# Substitutions in a minibinder against methylated-DNA--protein-cysteine methyltransferase

The starting design is a 67-residue minibinder that lays two helices against its target, methylated-DNA--protein-cysteine methyltransferase.

Target: MKSIFFYETSIGKIGIAEEGNAITNLYFHGEDVPEDAVVNETELLKEAGRQLQEYLAGERKEFDLPLSPVGTEFMQRVWDALCEIPYGETRCYQEIAQRIGNPKASRAVGLANNRNPIPIYIPCHRIIGKNGKLTGFRSGLGLKERLLELEEQHKDL

Starting binder: MTRRQRRELRRLQRRLRELEAIRDVLIEMVKRDSTNLEIWRALERTINKIQRVDNALEALMEEIRRQ

The predicted pose of the binder on its target:
């Protein structure tokens, strides 16, 4: 059974879901949430919401939360590599493909990045394409840019 | 480079081209149906096969360089 709760933030109303004592999903404003999720602010969700608010205020640079994104082994390797990108830095898809030991997989890395179920906590916004355009921008137009700008403004503080 | 090495190089290069064509089709399939885990798993198997062929090519090229 999945628990979900909603937090009002500077980027809109955000749903955060957990199952089995680990965060599984983040939903941006207007995204559909699963019908089988029960609205229940667990202690884990309360802490996730607190860390999210600190991050959006520029006060937190790293998250300390158990994450359990659902996906294939390849997807999980990509998401793990995204989590290694430091606050205020970016990587291109090719760099991530090389990091996971599959340098010919940059296009598949981009697809996996777009399937990230826990944006922000898994920093898919820190990856950029070679052509600068999206192969799908789950968080909507401009939000990626806002998160990168937030990080740029606070990286040296 | 020996005749055996030249034949193996051509075999690996042909295999790589075949796998890359399959990967490209699978990428387009994932774009059209991104929640289908069977297509994703097929894509992942194909990219792993590509990596193994690339590793074999690198090993062969290193063998050739040592001659």
């Amino acid at each position: 059974m999945k628990s979900i709760f909603f937090y009002e933030t500077s980027i809109g109303k955000i749903g955060i879901a957990e199952e089995g004592n680990a965060i599984t999903n983040l939903y941006f404003h207007g995204e559909d949430v699963p019908e089988d999720a029960v609205v229940n602010e667990t202690e884990l969700l309360k802490e996730a919401g607190r860390q999210l608010q600190e991050y959006l205020a520029g006060e937190r640079k790293e998250f300390d939360l158990p994450l359990s994104p659902v996906g294939t082994e390849f997807m999980q390797r990509v998401w793990d590599a995204l989590c290694e990108i430091p606050y205020g830095e970016t990587r291109c898809y090719q760099e991530i493909a090389q990091r996971i030991g599959n340098p010919k997989a940059s296009r598949a890395v981009g697809l996996a990045n777009n399937r990230n179920p826990i944006p922000i906590y898994i920093p898919c916004h820190r990856i950029i394409g070679k052509n600068g355009k999206l192969t799908g921008f789950r968080s909507g137009l401009g939000l990626k840019e806002r998160l990168l700008e937030l990080e740029e403004q606070h990286k040296d503080l | 480079m020996t005749r055996r090495q030249r034949r193996e190089l051509r075999r690996l290069q042909r295999r790589l081209r075949e796998l890359e064509a399959i990967r490209d089709v699978l990428i387009e399939m994932v774009k059209r149906d991104s929640t289908n885990l069977e297509i994703w798993r097929a894509l992942e198997r194909t990219i792993n096969k590509i990596q193994r062929v690339d590793n074999a090519l690198e090993a062969l090229m290193e063998e050739i360089r040592r001659q």

The binder's first helix runs past target Arg107 and Leu111, and the following loop reaches target Arg115. Its second helix sets Trp40 against target Phe74, Met75, Leu111 and Ala112, then continues to the target loop bearing Asn102 and Lys104.

All structures and binding effects here are computed, not measured. Each candidate is built on and compared with the baseline, the best design so far.

## Q51L

Binder Gln51, in the second helix, packs against target Asn102. Q51L tightens the predicted hold on the target and becomes the baseline. Leucine keeps the contact, and binder Ile47 gains a backbone hydrogen bond to Asn102. A nonpolar side chain may seat the helix better against this loop.

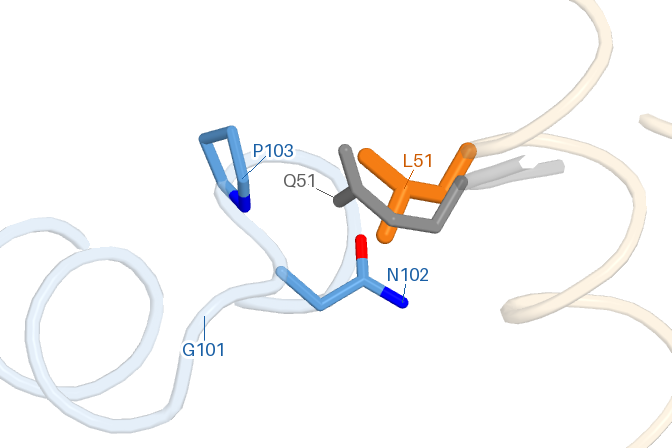
Q51L beside target Gly101, Asn102 and Pro103, with the old side chain gray, the new one orange and target residues blue. These views use one predicted model apiece and draw its polar contacts as dashes; some don't hold up in repeat predictions, and the text doesn't count them.

## D54N

One turn along, binder Asp54 packs against target Lys104 and now forms a salt bridge with it. With D54N, the modelled association seems to hold, and the baseline stands. Asparagine keeps the packing without the bridge, suggesting that the negative charge is dispensable.

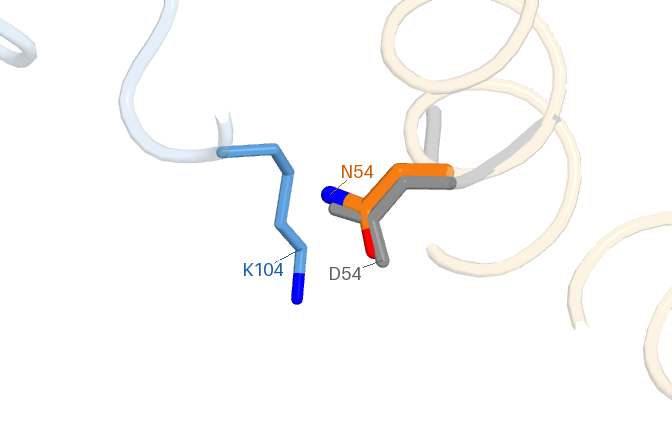
D54N beside target Lys104.

## L51E

Binder Leu51 rests on target Asn102. L51E is predicted to reduce affinity sharply. No reliable pose emerges, but the cost of shedding water from a carboxylate is a plausible cause.

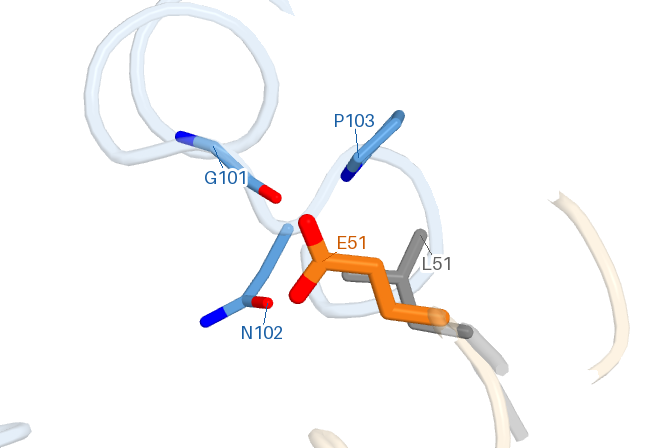
L51E near target Gly101, Asn102 and Pro103.

## D24E

Binder Asp24, in the first helix, forms a salt bridge with target Arg107. D24E likely makes the binder neither tighter nor looser, so aspartate stays. Glutamate makes the same bridge, the flexible arginine presumably accommodating either length.

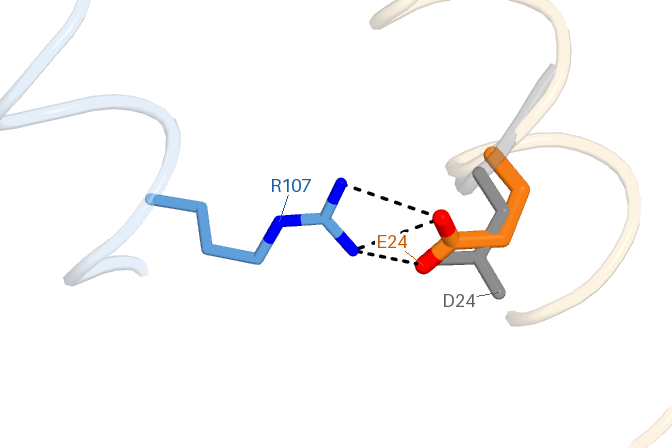
D24E beside target Arg107.

## L51M

Binder Leu51 packs against target Asn102. L51M leaves the computed hold looser than the baseline's. Methionine touches the same residue, so the contacts offer no explanation, though its more flexible chain may cost more to immobilize.

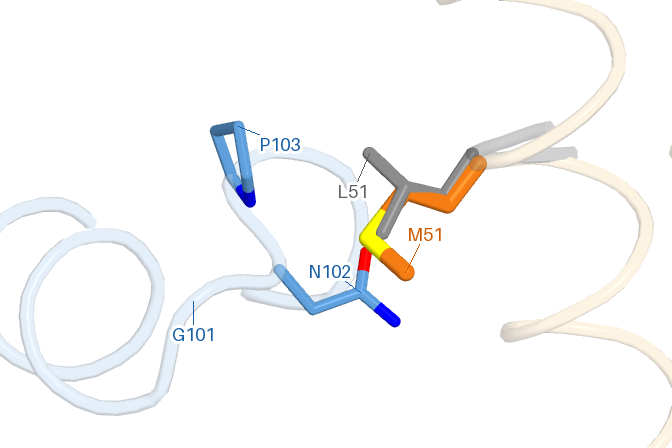
L51M near target Gly101, Asn102 and Pro103.

## V30I

Binder Val30, in the first helix, lies against target Leu111. With V30I, the predicted association improves, and this candidate becomes the baseline. Isoleucine's extra carbon may fill the hydrophobic contact better.

The interface also shifts. Binder Leu37 meets target Thr72, binder Leu43 meets target Ala108, and binder Glu44 trades Thr72 for a salt bridge with target Arg77, while binder Lys31 leaves Leu111. The benefit therefore need not be local.

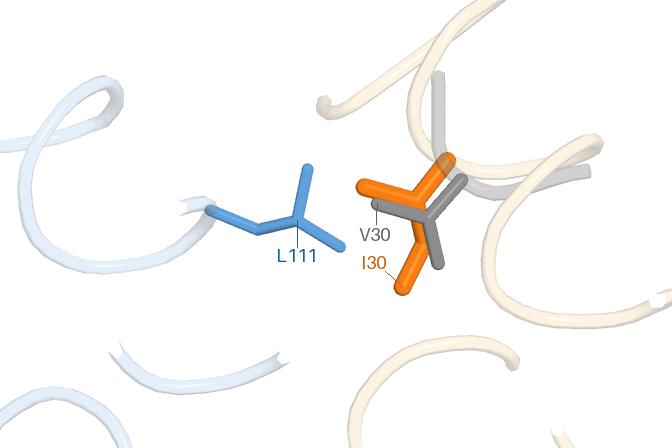
V30I beside target Leu111.

## L51N

Binder Leu51 now covers target Asn102 and Pro103. L51N is predicted to reduce affinity greatly. Asparagine only grazes the loop, binder Leu43 loses target Ala108, and binder Ile47 loses target Phe74 and its hydrogen bond to Asn102. A short polar residue apparently fails to anchor the helix.

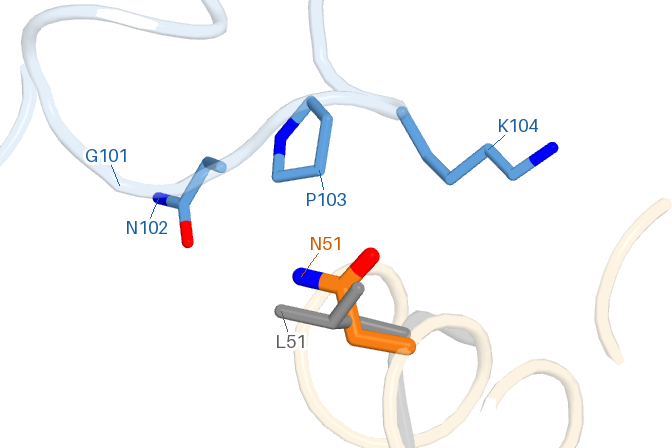
L51N against the target loop from Gly101 to Lys104.

## L43W+E44W

Binder Leu43 touches target Ala108, while binder Glu44 packs on target Phe74 and pairs with Arg77. L43W+E44W likely makes a far looser binder, with no dependable pose. Two indole rings may crowd the interface, and Arg77 is denied its acidic partner, but neither substitution can be blamed individually.

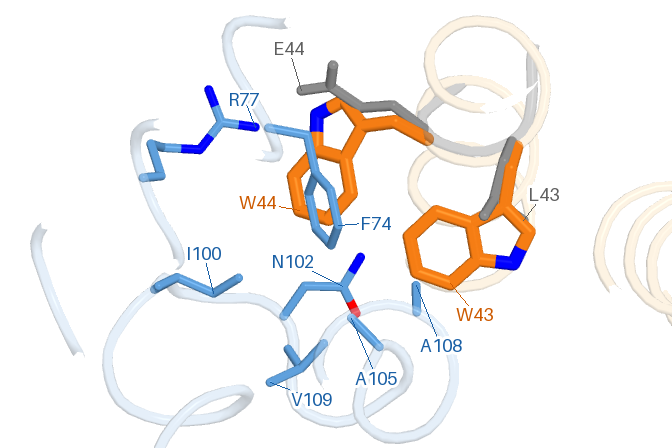
L43W+E44W laid onto the baseline pose, among target residues including Phe74, Arg77 and Ala108.

## L43F+L51F

Binder Leu43 sits on target Ala108, and binder Leu51 on target Asn102 and Pro103. L43F+L51F leaves the predicted hold much looser, and the binder's placement is uncertain. Both sites stay hydrophobic, so aromatic bulk or shape at one or both is the likely problem.

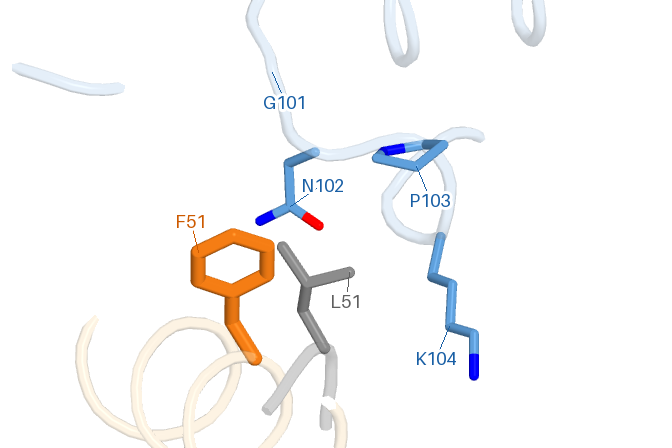
The L51F substitution beside target Gly101, Asn102, Pro103 and Lys104.

## D54K

Binder Asp54 packs and pairs with target Lys104. With D54K, the modelled association deteriorates severely, leaving no trustworthy pose. Since neutral asparagine is tolerated, repulsion between the lysines is a likelier cause than the missing bridge.

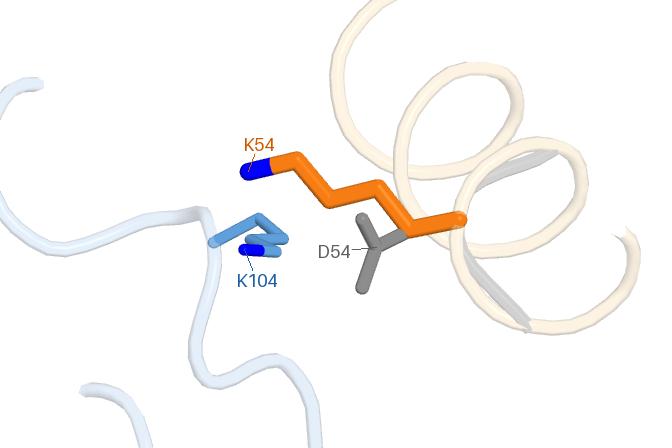
D54K laid onto the baseline pose beside target Lys104.

## E44D

Binder Glu44 lies on target Phe74 and bridges to Arg77. E44D is predicted to reduce affinity substantially. Aspartate keeps Phe74 but loses the bridge and sits near the like charge of target Glu73. Binder Leu37, Leu43 and Ile47 lose target Thr72, Ala108 and Ala105, respectively. The shorter side chain may make it harder for the helix to seat well.

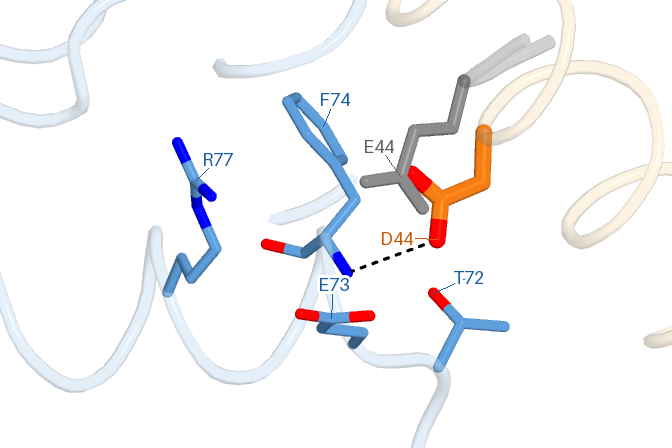
E44D among target Thr72, Glu73, Phe74 and Arg77.

## R23E+I47V

Binder Arg23, in the first helix, faces the like charge of target Arg107. Binder Ile47 packs on target Phe74 and Ala105, its backbone bonded to Asn102. R23E+I47V likely makes a tighter binder and becomes the baseline.

Glu23 forms a salt bridge with Arg107. Val47 gives up Phe74 but keeps its other contacts, and binder Trp40 gains target Arg115. Turning repulsion into attraction is an appealing explanation, though the two substitutions' contributions cannot be separated.

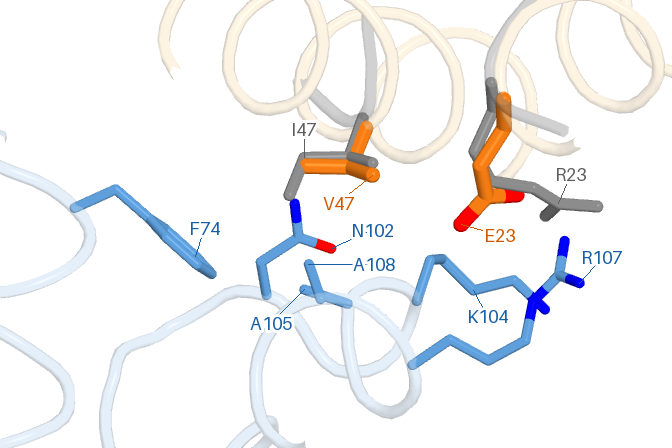
R23E+I47V with target Phe74, Asn102, Ala105 and Arg107 among the surrounding residues.

## I27L

Binder Ile27, in the first helix, packs against target Arg107 and Leu111. I27L loosens the computed hold. Leucine keeps both partners and binder Trp40 even gains target Phe74, so the contacts do not account for the decline. Isoleucine's branching may simply fit better.

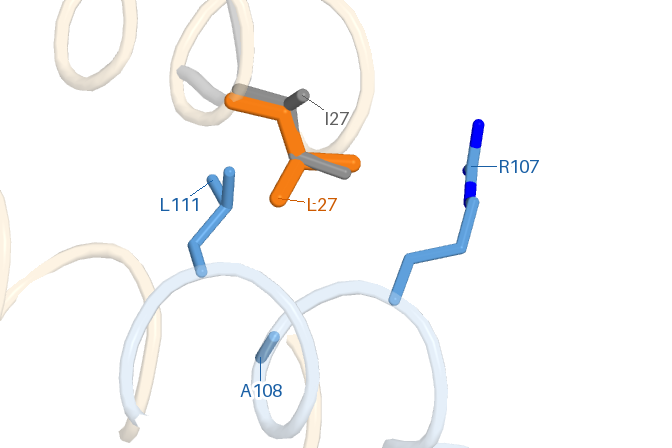
I27L beside target Arg107, Ala108 and Leu111.

## T35R+E44D

Binder Thr35, in the loop, just brushes target Arg115, while binder Glu44 engages target Phe74 and Arg77. With T35R+E44D, the predicted association deteriorates. Arg35 remains peripheral, and this time Asp44 keeps both the packing and the bridge. Aspartate can evidently reach Arg77, perhaps with poorer geometry, though T35R may also contribute to the decline.

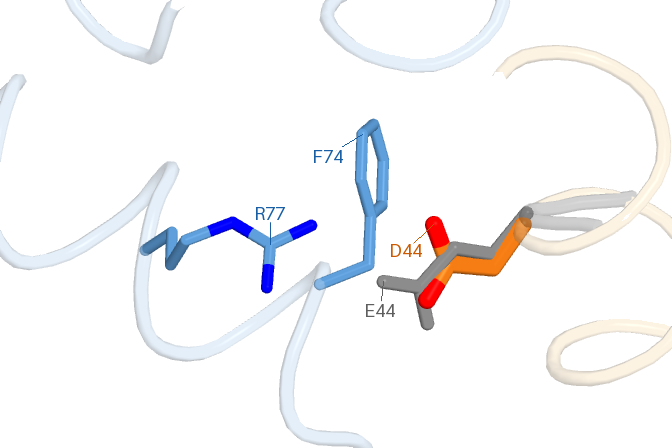
The E44D substitution beside target Phe74 and Arg77.

## S34M

Binder Ser34, in the loop, makes a backbone hydrogen bond to target Arg115. S34M is predicted to preserve affinity and is not carried forward. Methionine keeps that bond and adds packing on target Asn114 and Arg115, which apparently earns little at this polar edge.

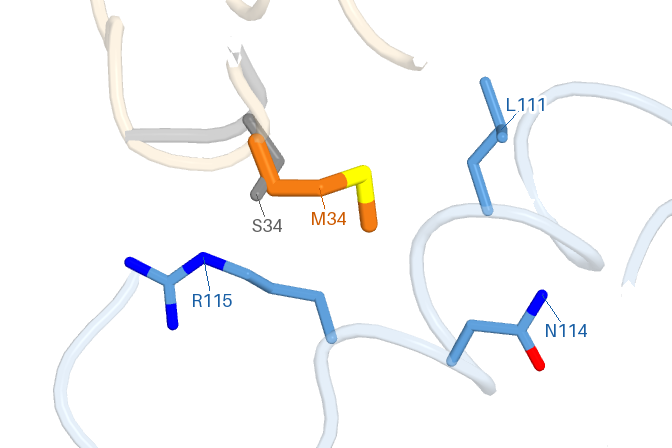
S34M near target Leu111, Asn114 and Arg115.

## L51N in the Glu23/Val47 background

Binder Leu51 now spans target Asn102, Pro103 and Lys104. L51N likely makes the binder far looser. Asparagine retains only Asn102, again suggesting that leucine's broader nonpolar surface matters.

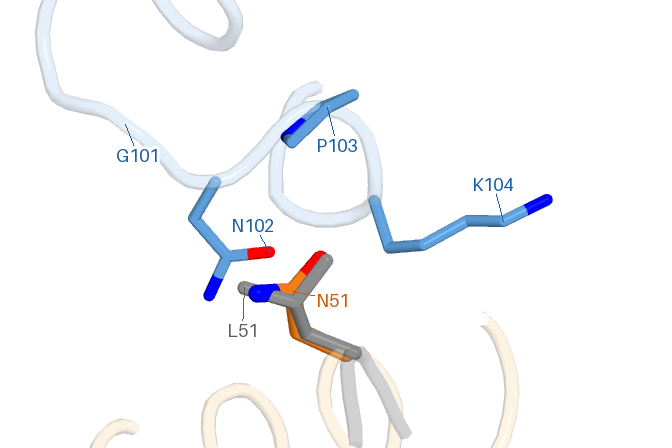
L51N beside target Gly101, Asn102, Pro103 and Lys104.

## R32A

Binder Arg32, in the first helix, has no persistent contact with the target. R32A leaves the predicted hold as it was, and the baseline stands. Alanine makes no steady contact either, as expected outside the interface.

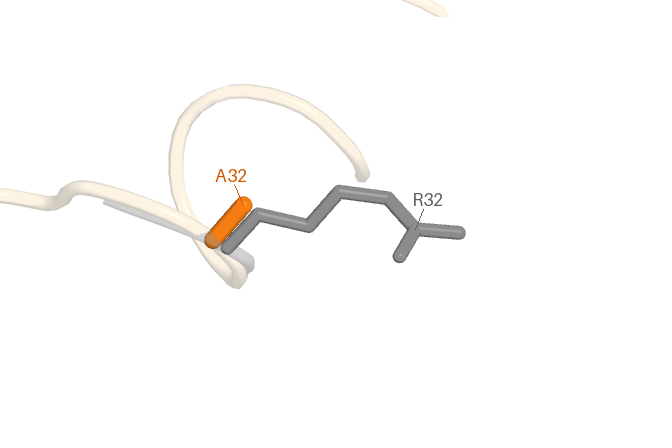
R32A, with no target residue close enough to draw.

## D54N in the Glu23/Val47 background

Binder Asp54 still packs and pairs with target Lys104. With D54N, the modelled association seems to hold, so aspartate stays. Once more the packing survives, and the bridge appears to add little.

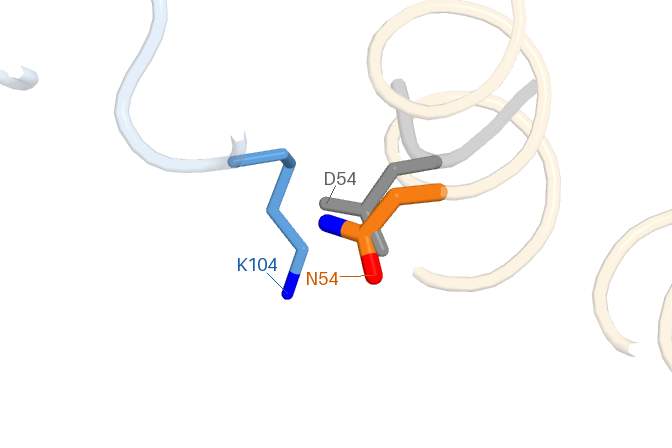
D54N next to target Lys104.

## The resulting design

The best design carries R23E+V30I+I47V+Q51L. It is predicted to bind far better than the starting design, with a confidently modelled interface.

Final binder: MTRRQRRELRRLQRRLRELEAIEDVLIEMIKRDSTNLEIWRALERTVNKILRVDNALEALMEEIRRQ

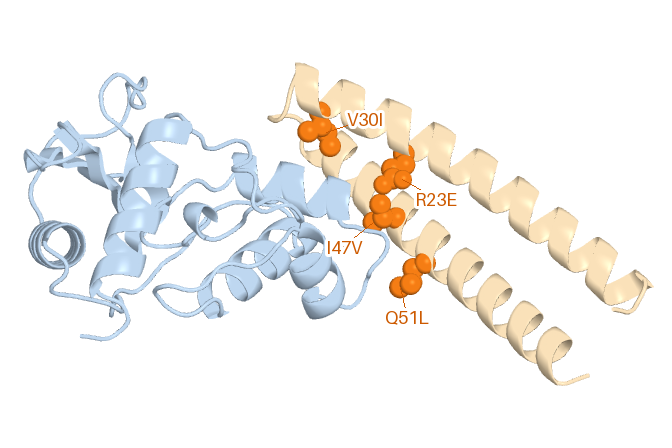
The final complex, with the target pale blue, the binder pale orange and side chains that differ from the start as orange spheres.

## What the target wants from a binder

The predictions favor branched aliphatic side chains over target Leu111, specifically isoleucine at binder positions 27 and 30. Binder Trp40 covers target Met75, Leu111, Ala112 and Arg115, although it is never varied. Against the target's Asn102–Lys104 loop, binder position 51 prefers leucine to glutamine or methionine, and strongly disfavors asparagine and glutamate. Binder Val47 keeps a backbone hydrogen bond to the same loop.

The target's basic residues favor acidic or neutral partners. Target Arg107 pairs with binder Glu23, introduced only alongside Val47, and with either acid at binder position 24. Near target Phe74 and Arg77, binder position 44 does best with glutamate. Opposite target Lys104, binder position 54 accepts aspartate or asparagine.

The predictions argue against lysine at binder position 54, aspartate at 44, and paired aromatic substitutions at 43 and 44 or at 43 and 51. Binder positions 32 and 34 tolerate the substitutions tried but gain nothing from them.